# Editing a nanobody against NifZ

The target is the nitrogen fixation protein NifZ from Bradyrhizobium.

Target sequence: MSEPGFLKYRRGQRVKTTVDIINDGSFPNAEPDGVLLGAGVAGEIIRVAIHTDANVPIYTVDFGERLLIGCLEEEITGL

Starting nanobody, numbered sequentially along the chain: QVQLVESGGGLAQAGGSLRLSCAASGRISEHYFMAWFRQPPGKEREFVAAGMWSIGYTYYADSVKGRFTISRDNAKNTVYLQMNSLKPEDTAVYYCAAHAIRNVDYLDEIGYWGQGTQVTVSS

All structures and binding changes described here are computed predictions that no measurement has checked.

## CDR3 and the edge of CDR2

Round 1 tries Arg102→His in the binder's CDR3. The arginine packs against target Ile21, Asp24, Phe27 and Leu36, hydrogen-bonds with Ile22, Asp24 and Gly70, and forms a salt bridge with Glu75. Predicted affinity stands level with that of the starting design, which remains the current lead. Histidine loses Phe27 and Leu36 but picks up Ile69, keeps most of the hydrogen bonds, and trades the salt bridge for a hydrogen bond to Glu75. Preserving this polar network probably matters more than a full positive charge.

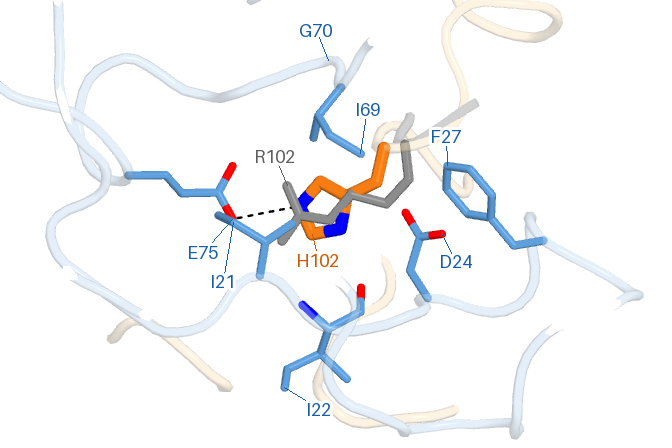
Arg102→His, with the old side chain in gray, the new one in orange, and target residues including Ile22, Asp24, Gly70 and Glu75 in blue. Only one of the repeated predictions is pictured each time, with dashes for its possible hydrogen bonds; only those that persist from model to model count as bonds in the text.

Round 2 makes Tyr57→Leu in CDR2, where the tyrosine rests on target Leu72 and Glu74. The binder is expected to attach about as firmly as before, and the edit is not kept. Leucine touches only Glu74, which suggests that the ring's contact with Leu72 contributes little.

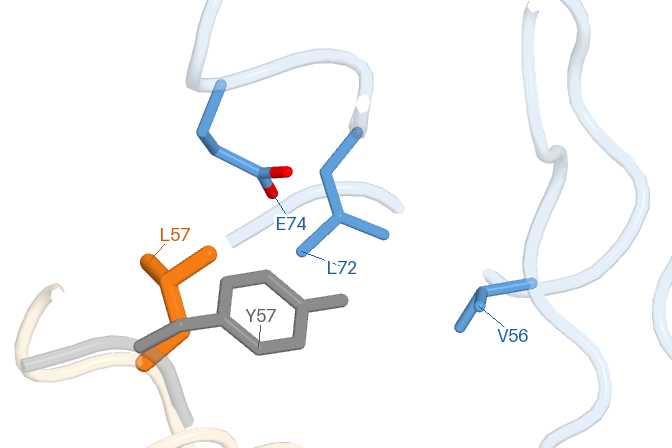
Tyr57→Leu beside target Val56, Leu72 and Glu74.

Round 3 tests Arg102→Ser, replacing the side chain that spans target Ile21, Phe27 and Glu75. This binder is predicted to bind worse than the current lead and is set aside. The model cannot place it reliably on the target, so its contacts are unknown. Serine is plausibly too short to supply the packing and polar links that arginine and histidine provide.

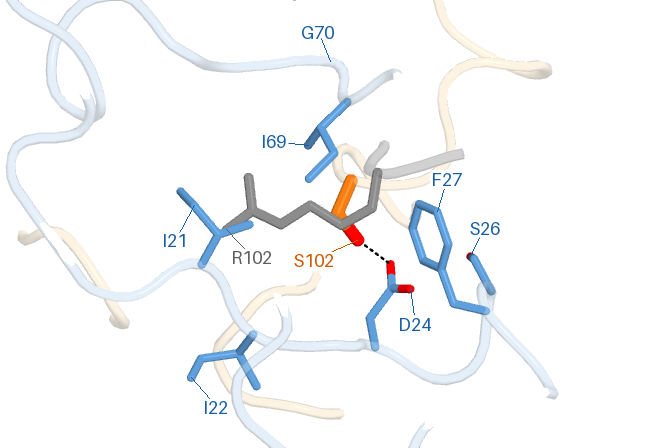
Arg102→Ser with target Ile21, Ile22, Asp24, Phe27 and Gly70.

Round 4 puts Arg102→Asn at the same site, among target Ile22, Asp24, Gly70 and Glu75. The prediction is a probable loss in affinity, so arginine stays. Again no dependable binding arrangement emerges. Asparagine can donate hydrogen bonds, but it may lack the reach and bulk to engage Ile22 and Glu75 together.

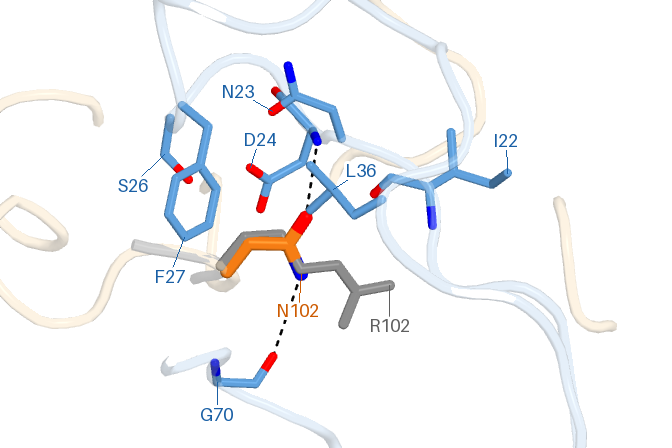
Arg102→Asn with target Ile22, Asp24, Phe27 and Gly70.

Round 5 makes Ala100→Ser at a CDR3 position that only grazes target Asp24 and Ser26. Modelling places the variant level with the current lead, which is retained. Serine makes the same glancing contact, and its hydroxyl apparently finds no useful partner.

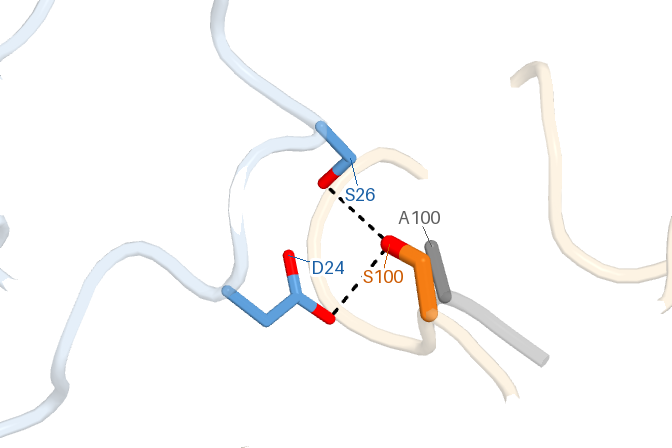
Ala100→Ser near target Asp24 and Ser26.

## The surface around target His51 and Leu72

Round 6 combines His31→Tyr, Tyr57→Arg, Ile101→Gly and Leu107→Gly. In CDR1, His31 lies against target Ile22, Asp24 and Asp33, while Tyr57 covers Leu72 and Glu74. In CDR3, Ile101 packs on Ile58 and Leu72 and hydrogen-bonds to Asp24 through its backbone, and Leu107 brushes Ile58 and Thr60.

Predicted affinity falls below that of the current lead, and all four edits are dropped. The position of the binder becomes uncertain. Two glycines could strip away hydrophobic packing and loosen CDR3, but no single edit can be blamed.

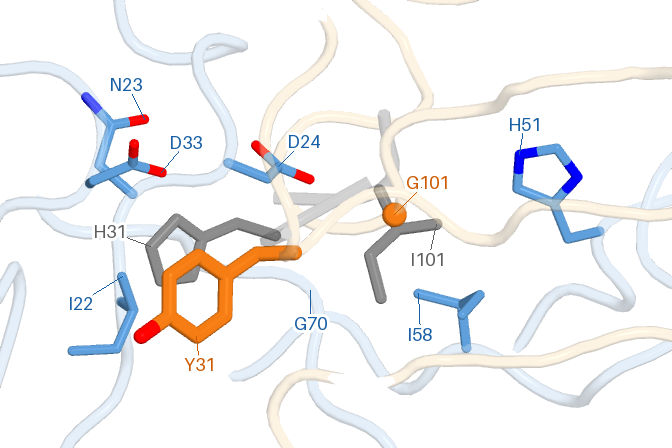
His31→Tyr and Ile101→Gly with target Ile22, Asp24, Asp33 and Ile58.

Round 7 pairs Phe33→Ile in CDR1 with His99→Gln in CDR3. The binder's Phe33 packs against target His51 and Leu72, and His99 hydrogen-bonds to His51. Carrying both edits, the binder is expected to attach more firmly, and it becomes the current lead. Ile33 touches target Val56 instead, Gln99 packs against His51, and binder Tyr59 gains contact with target Asn55. Replacing two rings may let the surfaces settle together more easily, although the contribution of each edit is unresolved.

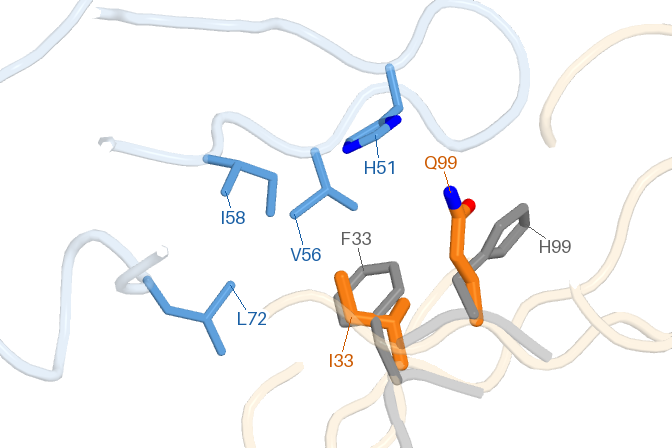
Phe33→Ile and His99→Gln with target His51, Val56, Ile58 and Leu72.

Round 8 makes Met52→Ile in CDR2, where methionine contacts target Leu72. The variant is predicted to bind far better than the current lead and takes its place. Isoleucine touches both Val56 and Leu72, and its branched, less flexible side chain probably fits this hydrophobic patch more snugly. Nearby contacts adjust too: binder Ile33 shifts from target Val56 to His51, binder Ala50 gains the target Ala54 contact that Phe37 loses, and binder Ile55 reaches target Glu74.

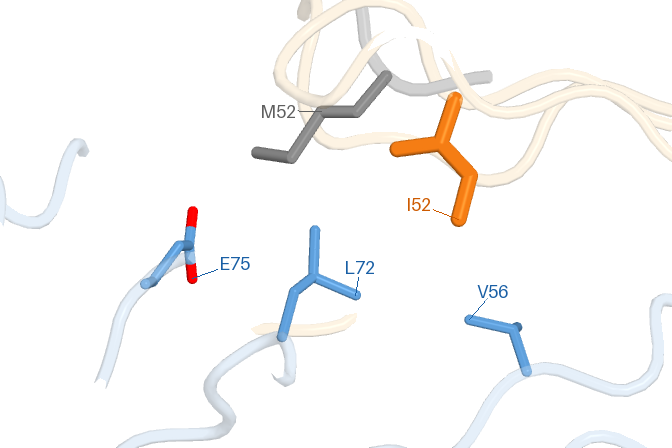
Met52→Ile beside target Val56 and Leu72.

## The loops beside target Asp24

Round 9 combines Gln99→Glu with Ile101→Pro. In the current lead, Gln99 hydrogen-bonds to target His51, while Ile101 packs on Ile58 and Leu72 and bonds to Asp24 through its backbone. A large loss in affinity is predicted, and neither edit is kept.

Glu99 preserves the His51 bond. Proline, which has no backbone NH, loses the Asp24 bond and touches only Leu72. Binder Asn103 also loses a hydrogen bond to target Ser26 and its contact with Phe27. The loop seems to sit less well, though this round cannot separate the two edits.

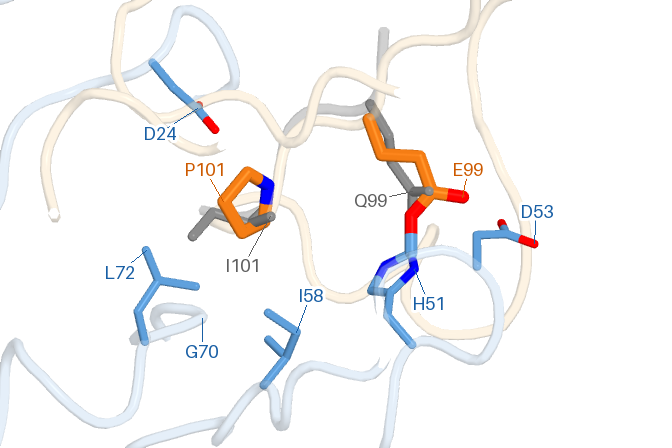
Gln99→Glu and Ile101→Pro with target Asp24, His51, Ile58 and Leu72.

Round 10 tests His31→Glu in CDR1, where the histidine now rests on target Ile22. Modelling places the variant below the current lead, so histidine stays. The Ile22 contact disappears and the new carboxylate lies close to target Glu75. Repulsion between the two negative charges is a likely cause.

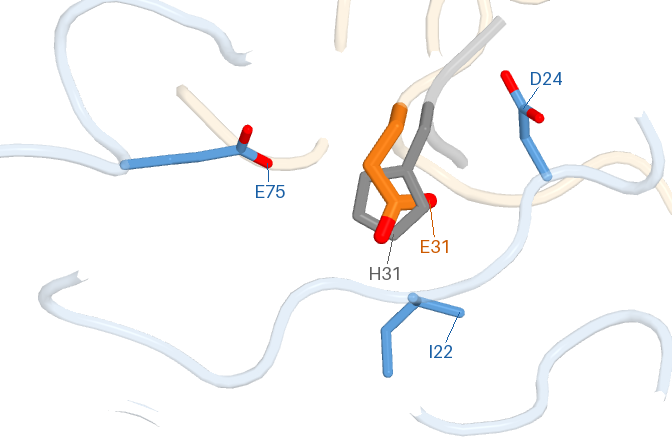
His31→Glu near target Ile22, Asp24 and Glu75.

Round 11 makes Ile101→Pro alone, at the residue touching target Asp24, Ile58 and Leu72. Predicted affinity stands far below that of the current lead, and the edit is discarded. Proline keeps Ile58 but gives up Leu72 and the Asp24 hydrogen bond, while binder Arg102 loses target Leu36. In these surroundings the rigid ring seems unable to cover the whole hydrophobic patch. It could by itself account for the loss in round 9.

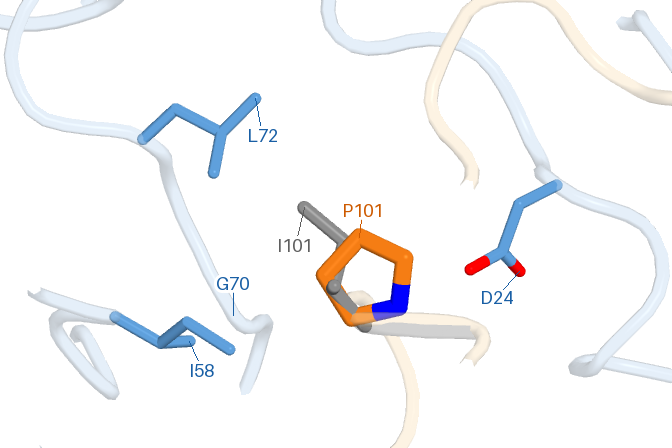
Ile101→Pro with target Asp24, Ile58, Gly70 and Leu72.

Round 12 tries Tyr32→Trp in CDR1. The tyrosine packs against target Asp24 and hydrogen-bonds to its backbone. The binder is expected to attach more firmly, and this design becomes the current lead. Tryptophan makes the same kinds of contact, so the contacts alone do not explain the gain. Its broader ring may cover Asp24 more fully while still donating a hydrogen bond.

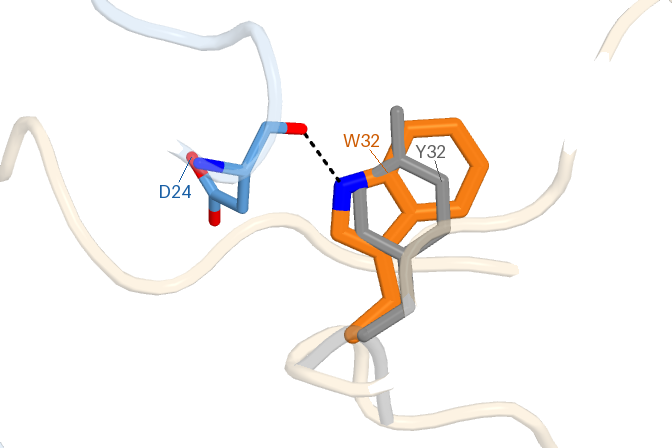
Tyr32→Trp against target Asp24.

## CDR3 from base to tip

Round 13 combines Ile33→Leu, Ile101→Pro, Ile110→Tyr and Gly111→Pro. Ile33 touches target His51, and Ile101 contacts Asp24, Ile58 and Leu72. Ile110 and Gly111, near the end of CDR3, have no lasting contact with the target. The variant is predicted to bind better than the current lead, and all four edits are carried forward.

Leu33 keeps target His51 and Tyr110 joins it there, while Pro111 stays clear of the target. Pro101 still lacks the Asp24 bond, but now covers both Ile58 and Leu72. Binder Arg102 and Val104 gain target Ile69 and Leu107 gains target Arg47, although binder Phe37 and Ala50 lose contacts. The altered surroundings may shape CDR3 so that proline fits, but no one edit can take the credit.

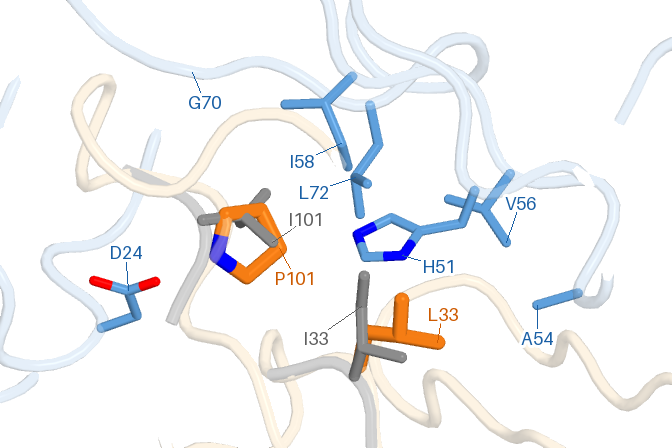
Ile33→Leu and Ile101→Pro with target Asp24, His51, Ile58 and Leu72.

Round 14 makes Glu109→Thr at a CDR3 position that only skims target His51. The prediction is probably no real difference in affinity, and glutamate is retained. Threonine meets His51 just as lightly, suggesting that this side chain and its charge matter little.

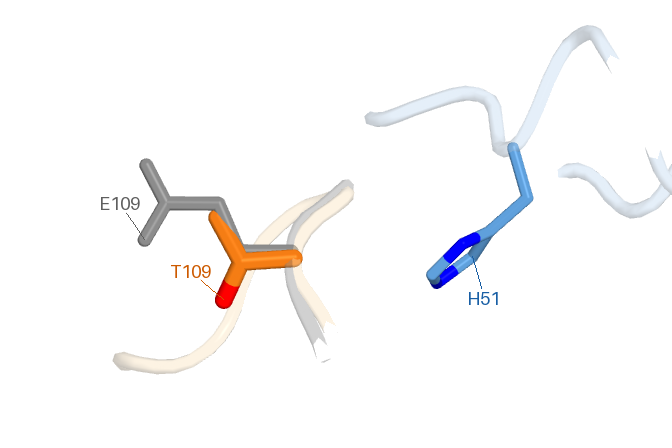
Glu109→Thr near target His51.

Round 15 tests Pro101→Val, where the proline packs on target Ile58 and Leu72. Modelling places the variant below the current lead, so proline stays. Valine keeps both contacts and restores the backbone hydrogen bond to Asp24, so the contacts do not explain the loss. Proline's rigidity may help this version of the loop, even though it appeared not to suit the earlier one.

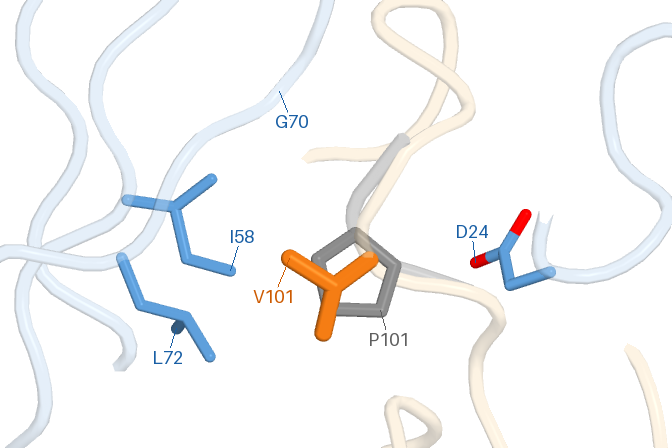
Pro101→Val with target Asp24, Ile58 and Leu72.

Round 16 tries Arg102→Tyr. Here the arginine packs against target Ile21, Asp24 and Ile69, hydrogen-bonds with Ile22, Asp24 and Gly70, and pairs with Glu75. Predicted affinity stands far below that of the current lead, and the edit is rejected.

Tyrosine hydrogen-bonds to Glu75 and keeps the backbone link to Gly70, but loses the bonds to Ile22 and Asp24 that histidine preserved. CDR1 is affected too, as binder Ser29, His31 and Trp32 each lose an interaction with target Ile22 or Asp24. The larger ring probably pushes this stretch of the target away from both loops.

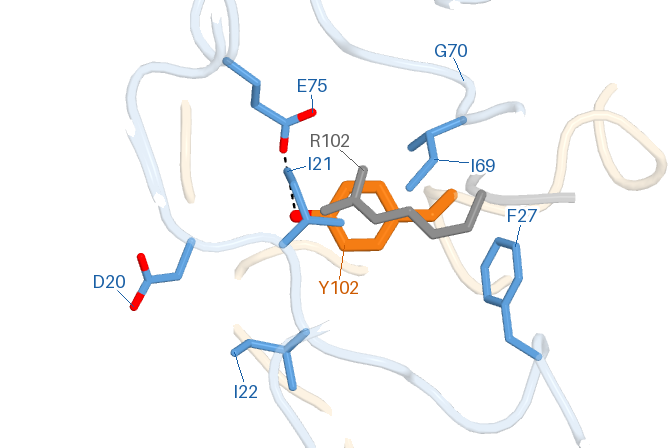
Arg102→Tyr with target Ile21, Ile22, Ile69, Gly70 and Glu75.

## What NifZ wants from a binder

The best design overall comes from round 13 and is predicted to bind far better than the start. It carries Tyr32→Trp, Phe33→Leu, Met52→Ile, His99→Gln, Ile101→Pro, Ile110→Tyr and Gly111→Pro.

Final sequence: QVQLVESGGGLAQAGGSLRLSCAASGRISEHWLMAWFRQPPGKEREFVAAGIWSIGYTYYADSVKGRFTISRDNAKNTVYLQMNSLKPEDTAVYYCAAQAPRNVDYLDEYPYWGQGTQVTVSS

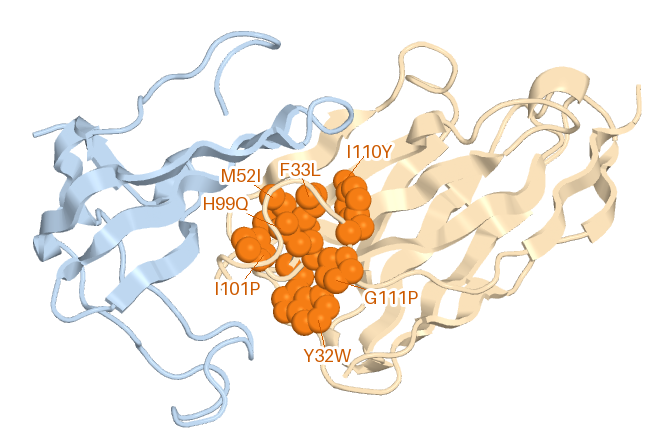
The whole final complex, with the target in pale blue, the binder in pale orange and the side chains that differ from the start as orange spheres.

The predictions favor a polar anchor at binder position 102 that links target Ile22, Asp24, Gly70 and Glu75. Arginine serves, as does histidine in the starting design. Beside it, they favor tryptophan at binder position 32, lying against target Asp24.

On the hydrophobic patch formed by target Val56, Ile58 and Leu72, they favor compact nonpolar side chains. Isoleucine at binder position 52 gives the largest predicted gain from a single edit. Position 101 does best when it covers both Ile58 and Leu72, with isoleucine in the earlier loop and proline in the final one. Around target His51, the preferred binder residues are Leu33, Gln99 and Tyr110, each tested only alongside other edits. Binder positions 57, 100 and 109 tolerate the single substitutions tried.

The predictions argue against short polar residues or tyrosine at binder position 102, against a negative charge at position 31 near target Glu75, and against introducing Pro101 without the surrounding changes that accompany it in the final design.